Designing a minibinder against a Legionella amidotransferase domain

The target is the glutamine amidotransferase type-2 domain of glutamine--fructose-6-phosphate aminotransferase [isomerizing] from Legionella pneumophila subsp. pneumophila.

Target sequence: CGIMGAVSERDISKILLEGLRRLEYRGYDSAGIAVIDSQDRLKRVRIQGKVQNLADAMQETAIAGNTGIAHTRWATHGKPSEQNAHPHLSHGEIALVHNGIIENHEHLRQQLITYGYQFTSETDTEVAAHLIHYHYQQHENLLLAVQKAAAEMQGAFALGVIHQKRPEELVAIRKGSPLVLGFGIGENFIASDALALRSFAQSVIYMEEGDSACVTTQ

Starting binder sequence: LYPVLLEYEKGKGYVSEIIRNAQEIQALVVEEIRKKAGEFVEDDPDNVVDITVEFKGLEITYRVKLEDGLYIARYVSAER

Structure prediction before any mutation:
Amino acid sequence: CGIMGAVSERDISKILLEGLRRLEYRGYDSAGIAVIDSQDRLKRVRIQGKVQNLADAMQETAIAGNTGIAHTRWATHGKPSEQNAHPHLSHGEIALVHNGIIENHEHLRQQLITYGYQFTSETDTEVAAHLIHYHYQQHENLLLAVQKAAAEMQGAFALGVIHQKRPEELVAIRKGSPLVLGFGIGENFIASDALALRSFAQSVIYMEEGDSACVTTQ
Amino acid sequence: LYPVLLEYEKGKGYVSEIIRNAQEIQALVVEEIRKKAGEFVEDDPDNVVDITVEFKGLEITYRVKLEDGLYIARYVSAER
């Protein structure tokens, strides 16, 4: 599985796509992208298949935005399908991508169902998306919401998260799966592998276990 | 000259200060690479060139290799 994310002063949709192409050797049963567009609307395109299929779908929808996340997936939980592809959404406000495994996802899923959340996929990633939404509703702080959600989740994972109401923020957290921060000029990145950031970032820093970050254009 | 990528590991000394000034420090590293351009052999894993730059009292050392059209400068250490 591969994670790519960016926050910039310009449209990053093609940068995210290129990052996924570089990660394609790691997983490609599905691919997806989510961006926050110029009208602060959260948009998503997902496909079953190779990154080129995502590129074609992106052209048809003309998806564009300055903040976004993208993912290529090898099926780790749930069956390969467009519905199980990342990014996953919660209430159309939060999008997230995930590498790794959330071991207690069934317990959290049942808890979220009692809170009124409805699931459209079999993935543990959707559980994380709804849990983050739950905490965001209570704190209205994306970094804190992700930190609170991660504290309840057991397993080895890495997350990239965006929120419609925080169009200049990309939150990343590492708890067991690798994640890299990339730094450019007027734009910054996350990726599961520094290879994805080649030529986009001027420098990278590898996140340590347990690190979280709120990535902006600075 | 090929693009230059600076690589860091969190928790090594001065990394936060260096990253806050990454654009200026990258320019210094690019210039030093240019001076030593003849020492690089592309796609040779044993060809690693040490580069040292000075920035605001810090002496910063990188190990640099040229791979697939990219200079990869891995941060080693810094001293004030």

All structures and outcomes here come from comparing computer predictions of the interface, and none is measured.

Q: What happens when the starting binder takes alanine 22 to arginine, valine 64 to alanine and glutamate 79 to arginine?

A: The modelled interface improves greatly, and this design becomes the incumbent, the best so far and the base for further mutations. The starting binder has no reliable placement, but now Arg22, in its first helix, lies against target Phe183. Its long side chain plausibly reaches a ring that alanine cannot. Binder Ala64 and Arg79 make no lasting target contact, though they may contribute indirectly.

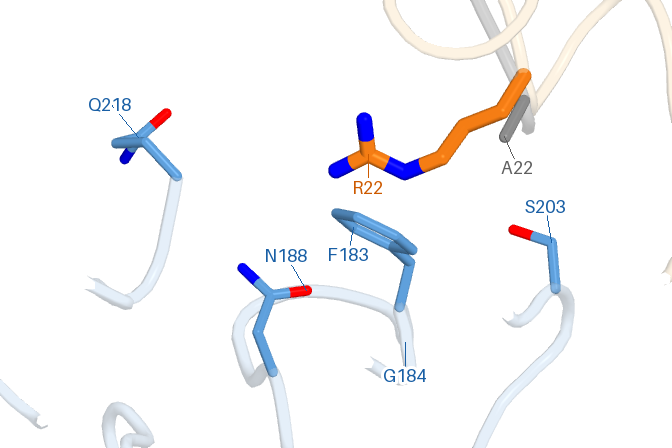
Alanine 22 to arginine near target Phe183 and Gln218, with the old side chain gray, the new one orange and target residues blue. In every panel, a dashed line is a polar contact in that particular model; the text goes by what most predictions agree on, which may be fewer bonds.

Q: How does the incumbent respond to leucine 5 to isoleucine, glutamate 7 to tyrosine and tyrosine 8 to histidine?

A: The set is predicted to be very harmful and is dropped. In the incumbent's first strand, Leu5 rests on target Gln202 and Ser203, Glu7 hydrogen-bonds to target Tyr206, and Tyr8 covers target Ser203 and Ile205 while its backbone pairs with target Val204 and Tyr206. The mutant cannot be placed reliably, perhaps because the original side chains support this strand pairing.

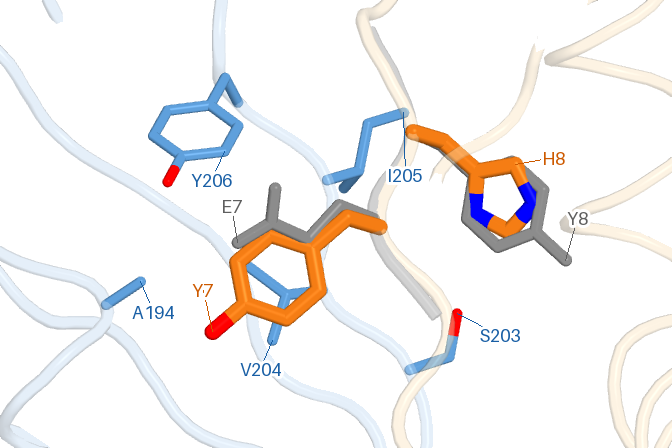
Tyrosine 8 to histidine and glutamate 7 to tyrosine, with target Ser203 through Tyr206.

Q: What about leucine 6 to histidine, lysine 10 to asparagine, aspartate 68 to glutamate and glycine 69 to threonine?

A: The modelled interface deteriorates sharply, and the incumbent stays. Its Leu6 pairs backbones with target Gln202 and Val204, while its loop residues Lys10 and Asp68 form salt bridges with target Asp211 and Arg198, respectively. Binder Gly69 only grazes that arginine. Asparagine removes the charge facing Asp211, one possible reason the mutant finds no convincing position.

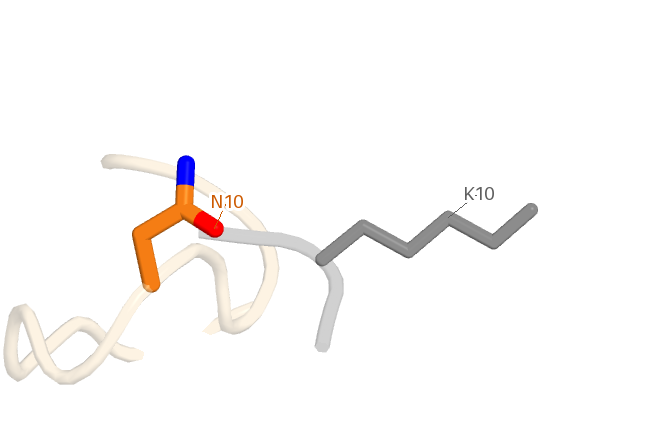
Lysine 10 to asparagine, with the old binder laid onto the new pose and no target residue near enough to draw.

Q: What follows from tyrosine 8 to histidine, arginine 22 to proline, alanine 37 to glutamate and leucine 70 to valine?

A: These mutations are predicted to be severely harmful, and none is kept. The binder's placement becomes uncertain. Proline lacks a backbone amide hydrogen and may distort the helix facing target Phe183, while histidine offers less surface to target Ile205. In the incumbent, Leu70 leans on target Arg198 and Ala37 has no regular partner.

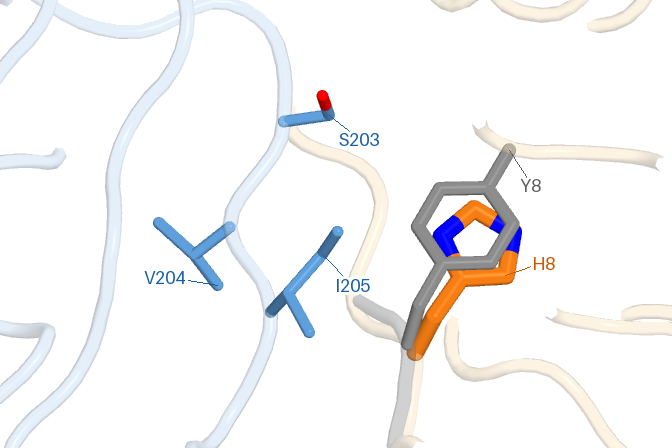
Tyrosine 8 to histidine beside target Ser203, Val204 and Ile205.

Q: How do leucine 5 to glutamine, tyrosine 8 to valine and glutamate 9 to isoleucine fare?

A: The modelled interface deteriorates badly, so the incumbent stands. No dependable arrangement emerges. Binder Glu9 only brushes target Ile205 and Tyr206 beforehand, so suspicion falls more on making position 5 polar and removing the ring at position 8.

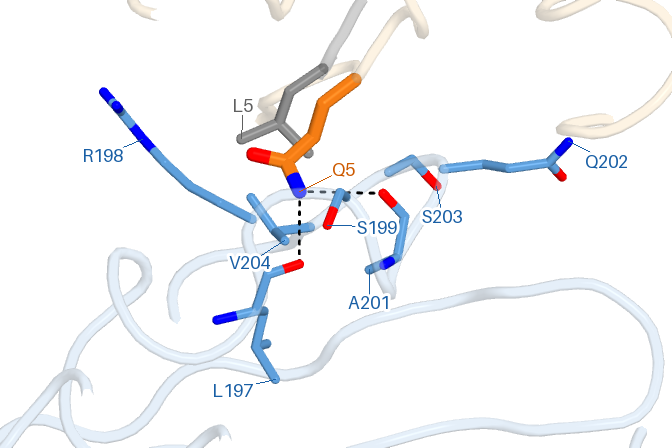
Leucine 5 to glutamine among target Arg198, Ala201, Gln202 and Ser203.

Q: What is the effect of arginine 22 to phenylalanine, glutamine 26 to histidine and leucine 70 to valine?

A: The combination is predicted to be harmless but brings no clear gain, and the incumbent remains. Each new residue keeps its predecessor's partner: binder Phe22 meets target Phe183, and now Gly184 and Gln202 too, His26 meets target Gln202, and Val70 meets target Arg198. Binder Pro3 and Leu5 gain packing, which may offset the hydrogen bonds that binder Glu7 and Lys10 lose to target Tyr206.

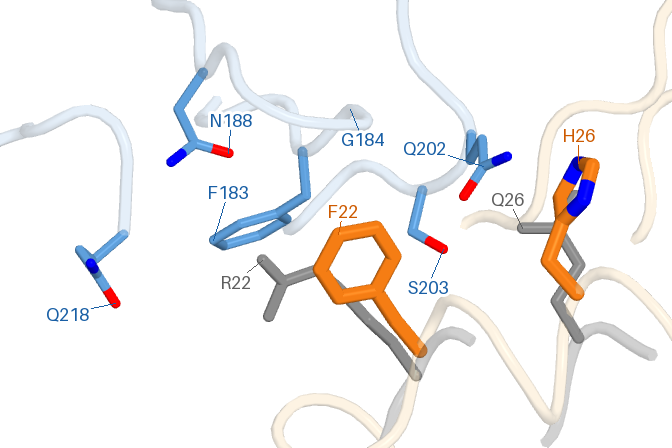
Arginine 22 to phenylalanine and glutamine 26 to histidine, with target Phe183, Gly184 and Gln202.

Q: What does a trial of glutamine 23 to arginine, glutamine 26 to histidine and arginine 63 to lysine show?

A: The set is predicted to be helpful, and all three mutations enter the incumbent. On the binder's helix, Arg23 skims target Gly184, Ile185 and Gly186, where glutamine reaches only Ile185, and His26 keeps the packing against target Gln202. Binder Lys63 makes no lasting target contact, and binder Glu7 loses its hydrogen bond to target Tyr206. These small shifts do not readily explain the gain.

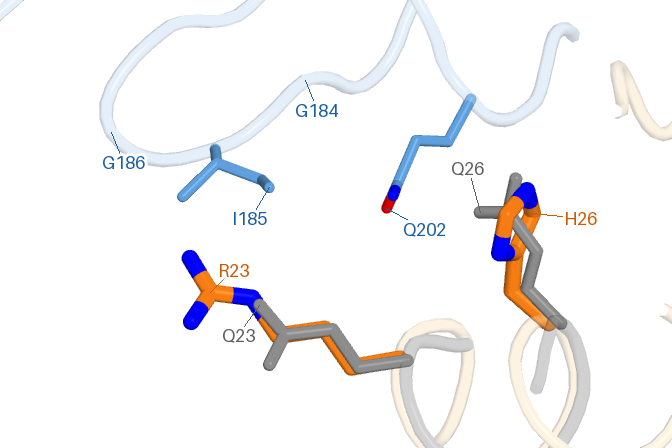
Glutamine 26 to histidine and glutamine 23 to arginine, with target Gly184, Ile185, Gly186 and Gln202.

Q: Where do leucine 5 to methionine, arginine 22 to histidine and histidine 26 to tyrosine lead?

A: The modelled interface deteriorates, and the mutations are discarded. Binder Met5 touches target Val204 in place of leucine's partners, Gln202 and Ser203. Binder His22 stays on target Phe183 but lacks arginine's hydrogen bond to the backbone of target Gln218, while binder Tyr26 still meets target Gln202. The changes at positions 5 and 22 seem the likelier causes.

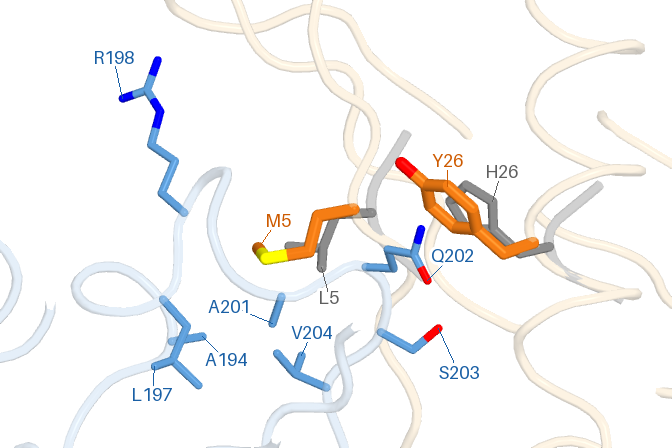
Leucine 5 to methionine and histidine 26 to tyrosine, with target Gln202, Ser203 and Val204.

Q: What comes of glutamate 7 to valine, glutamate 9 to valine, valine 15 to tyrosine and histidine 26 to glutamine?

A: Together they are predicted to be very harmful, leaving the incumbent in place. Binder Val7 and Gln26 preserve the earlier packing, Val9 loses a faint contact, and Tyr15 presses on target Ile205, which valine scarcely reaches. Meanwhile binder Lys10 loses its hold on target Ile205 and Tyr206, and binder Leu5 leaves target Gln202. The bulky tyrosine may nudge the strand aside, but the cause is not isolated.

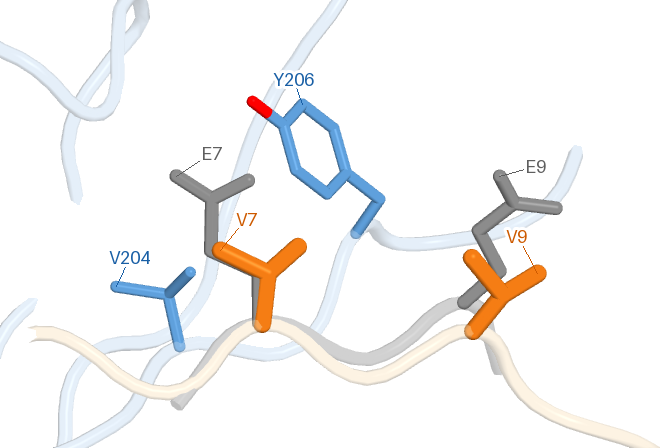
Glutamate 7 to valine and glutamate 9 to valine, with target Val204 and Tyr206.

Q: What if tyrosine 8 to histidine, arginine 22 to proline and leucine 70 to valine are tried with position 37 left alone?

A: Again the modelled interface deteriorates steeply, and nothing is carried forward. The binder has no trustworthy placement, so that collapse does not require glutamate at 37. Since binder Val70 has appeared in a harmless set, the likelier culprits are His8, opposite the target strand, and Pro22, in the helix facing target Phe183.

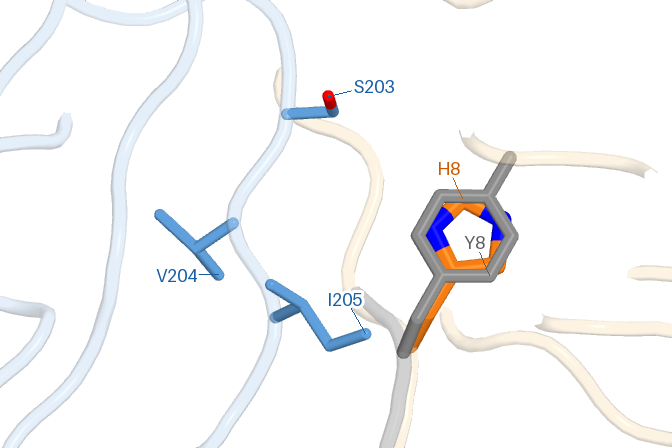
Tyrosine 8 to histidine, with target Ser203, Val204 and Ile205.

Q: How does the design take glycine 11 to serine, arginine 22 to tyrosine and arginine 23 to glutamine?

A: This set is predicted to be strongly harmful and is set aside. Binder Ser11 gains hydrogen bonds to target Glu208, and binder Tyr22 keeps target Phe183 while bonding to Gly184 and Gln218. Binder Gln23, like arginine, touches only lightly, and binder Lys10 loses its packing on target Ile205 and backbone bond to Tyr206. The contacts do not explain so large a decline, and new hydrogen bonds evidently guarantee nothing.

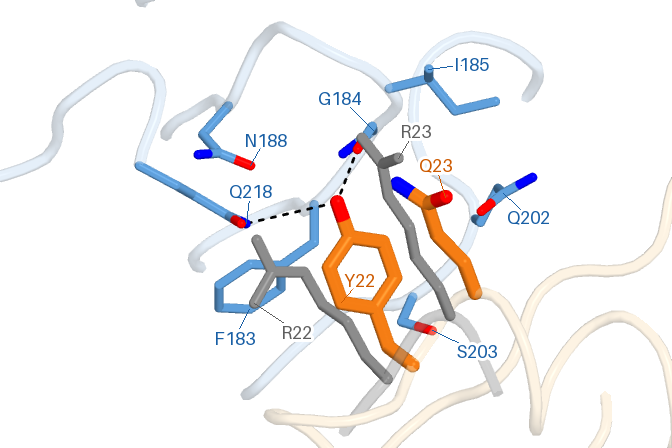
Arginine 22 to tyrosine and arginine 23 to glutamine, with target Phe183, Gly184, Ile185 and Gln218.

Q: And glycine 11 to serine with alanine 37 to glutamate, lysine 56 to arginine and leucine 70 to valine?

A: The modelled interface improves, and all four join the incumbent. In the binder's loop, Ser11 hydrogen-bonds to target Glu208 through both backbone and side chain, where glycine hardly makes contact. Binder Val70 stays on target Arg198, and its smaller size may make room for binder Leu5 and Ile72, which now pack there too. Binder Glu37 and Arg56 have no steady partners. Binder Lys10 loses the same contacts as in the previous trial, which points to positions 22 and 23 for that earlier decline.

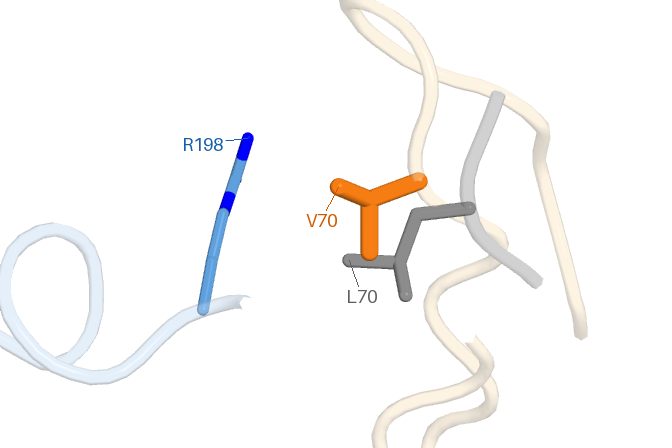
Leucine 70 to valine beside target Arg198.

Q: What results from valine 4 to phenylalanine, leucine 5 to tyrosine and isoleucine 19 to leucine?

A: The mutations are predicted to be highly harmful, and the incumbent holds. Its Leu5 nestles among target Arg198, Ala201, Gln202 and Ser203, with its Val4 at the fringe, and its helix residue Ile19 spans target Phe183 and Ile205. The mutant has no settled position. Aromatic rings may crowd the strand, and leucine's different branching may fit the hydrophobic patch less well.

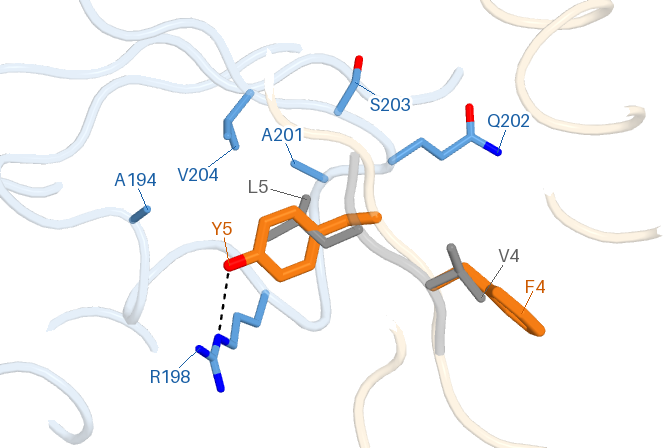
Leucine 5 to tyrosine and valine 4 to phenylalanine, with target Arg198, Ala201, Gln202 and Ser203.

Q: What happens with serine 11 to asparagine, valine 15 to tyrosine, histidine 26 to leucine and isoleucine 72 to glutamate?

A: The modelled interface deteriorates greatly, and the set is rejected. The incumbent's Ser11, His26 and Ile72 engage target Glu208, Gln202 and Arg198, respectively, but the mutant cannot be positioned with confidence. Glutamate could in principle pair with that arginine, yet it does not rescue this combination. Binder Tyr15 may again add too much bulk near target Ile205.

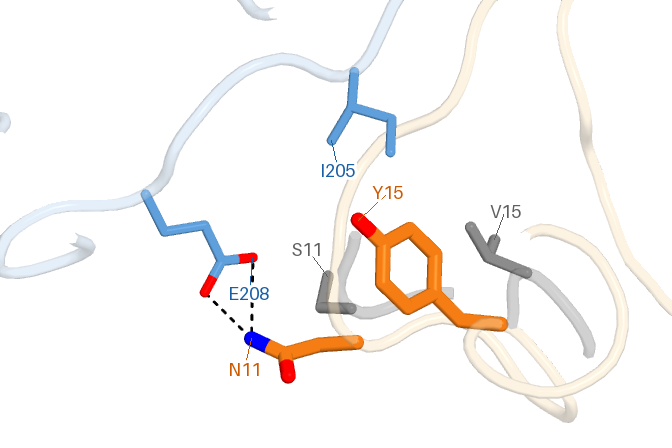
Serine 11 to asparagine and valine 15 to tyrosine, with target Ile205 and Glu208.

Q: How do glutamate 7 to isoleucine, tyrosine 8 to glutamine, arginine 22 to histidine and arginine 23 to serine perform?

A: They are predicted to be very harmful, and the incumbent is retained. Binder Ile7 keeps its packing but loses the hydrogen bond to target Tyr206, and binder Gln8 loses its backbone pairing with that residue. Binder Leu5 slips off target Arg198, Ala201 and Gln202, while binder Glu9 nears the like-charged target Glu208. A loosened strand probably outweighs the new hydrogen bonds from binder His22 and Ser23 to target Gln202.

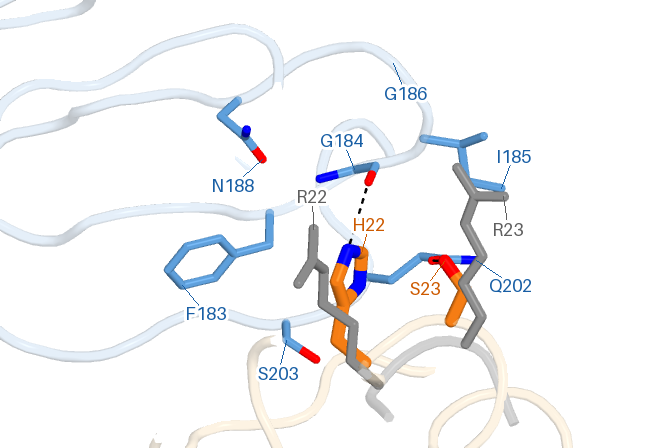
Arginine 22 to histidine and arginine 23 to serine, with target Phe183, Gly184 and Gln202.

The best design overall is this incumbent, whose modelled interface is confidently placed and greatly improved over the start. Its new residues are Ser11, Arg22, Arg23, His26, Glu37, Arg56, Lys63, Ala64, Val70 and Arg79.

Final binder sequence: LYPVLLEYEKSKGYVSEIIRNRREIHALVVEEIRKKEGEFVEDDPDNVVDITVEFRGLEITYKAKLEDGVYIARYVSARR

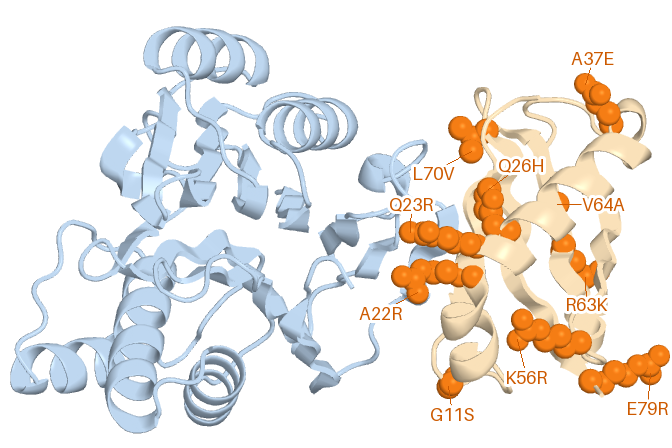
The whole final complex, with the target pale blue, the binder pale orange and side chains that differ from the start as orange spheres.

The predictions favor a binder strand, Leu5 through Tyr8, that pairs backbones with target Gln202, Val204 and Tyr206. They favor leucine at 5 and tyrosine at 8, since every set replacing either does worse, although no mutation is tested alone. In the following loop, they favor a positive residue at 10 for target Asp211 and a small hydrogen-bond donor at 11 for target Glu208.

On the binder's helix, the favored arrangement has hydrophobic Ile19 over target Phe183 and Ile205, the long Arg22 on Phe183, Arg23 alongside, and His26 on target Gln202. Phenylalanine also appears tolerated at 22. Around target Arg198, the models favor the aliphatic binder residues Val70 and Ile72, with binder Glu67 supplying a salt bridge. They argue against proline in the helix, tyrosine at 15, aromatic bulk at 4 and 5, and trading strand pairing for extra hydrogen bonds elsewhere.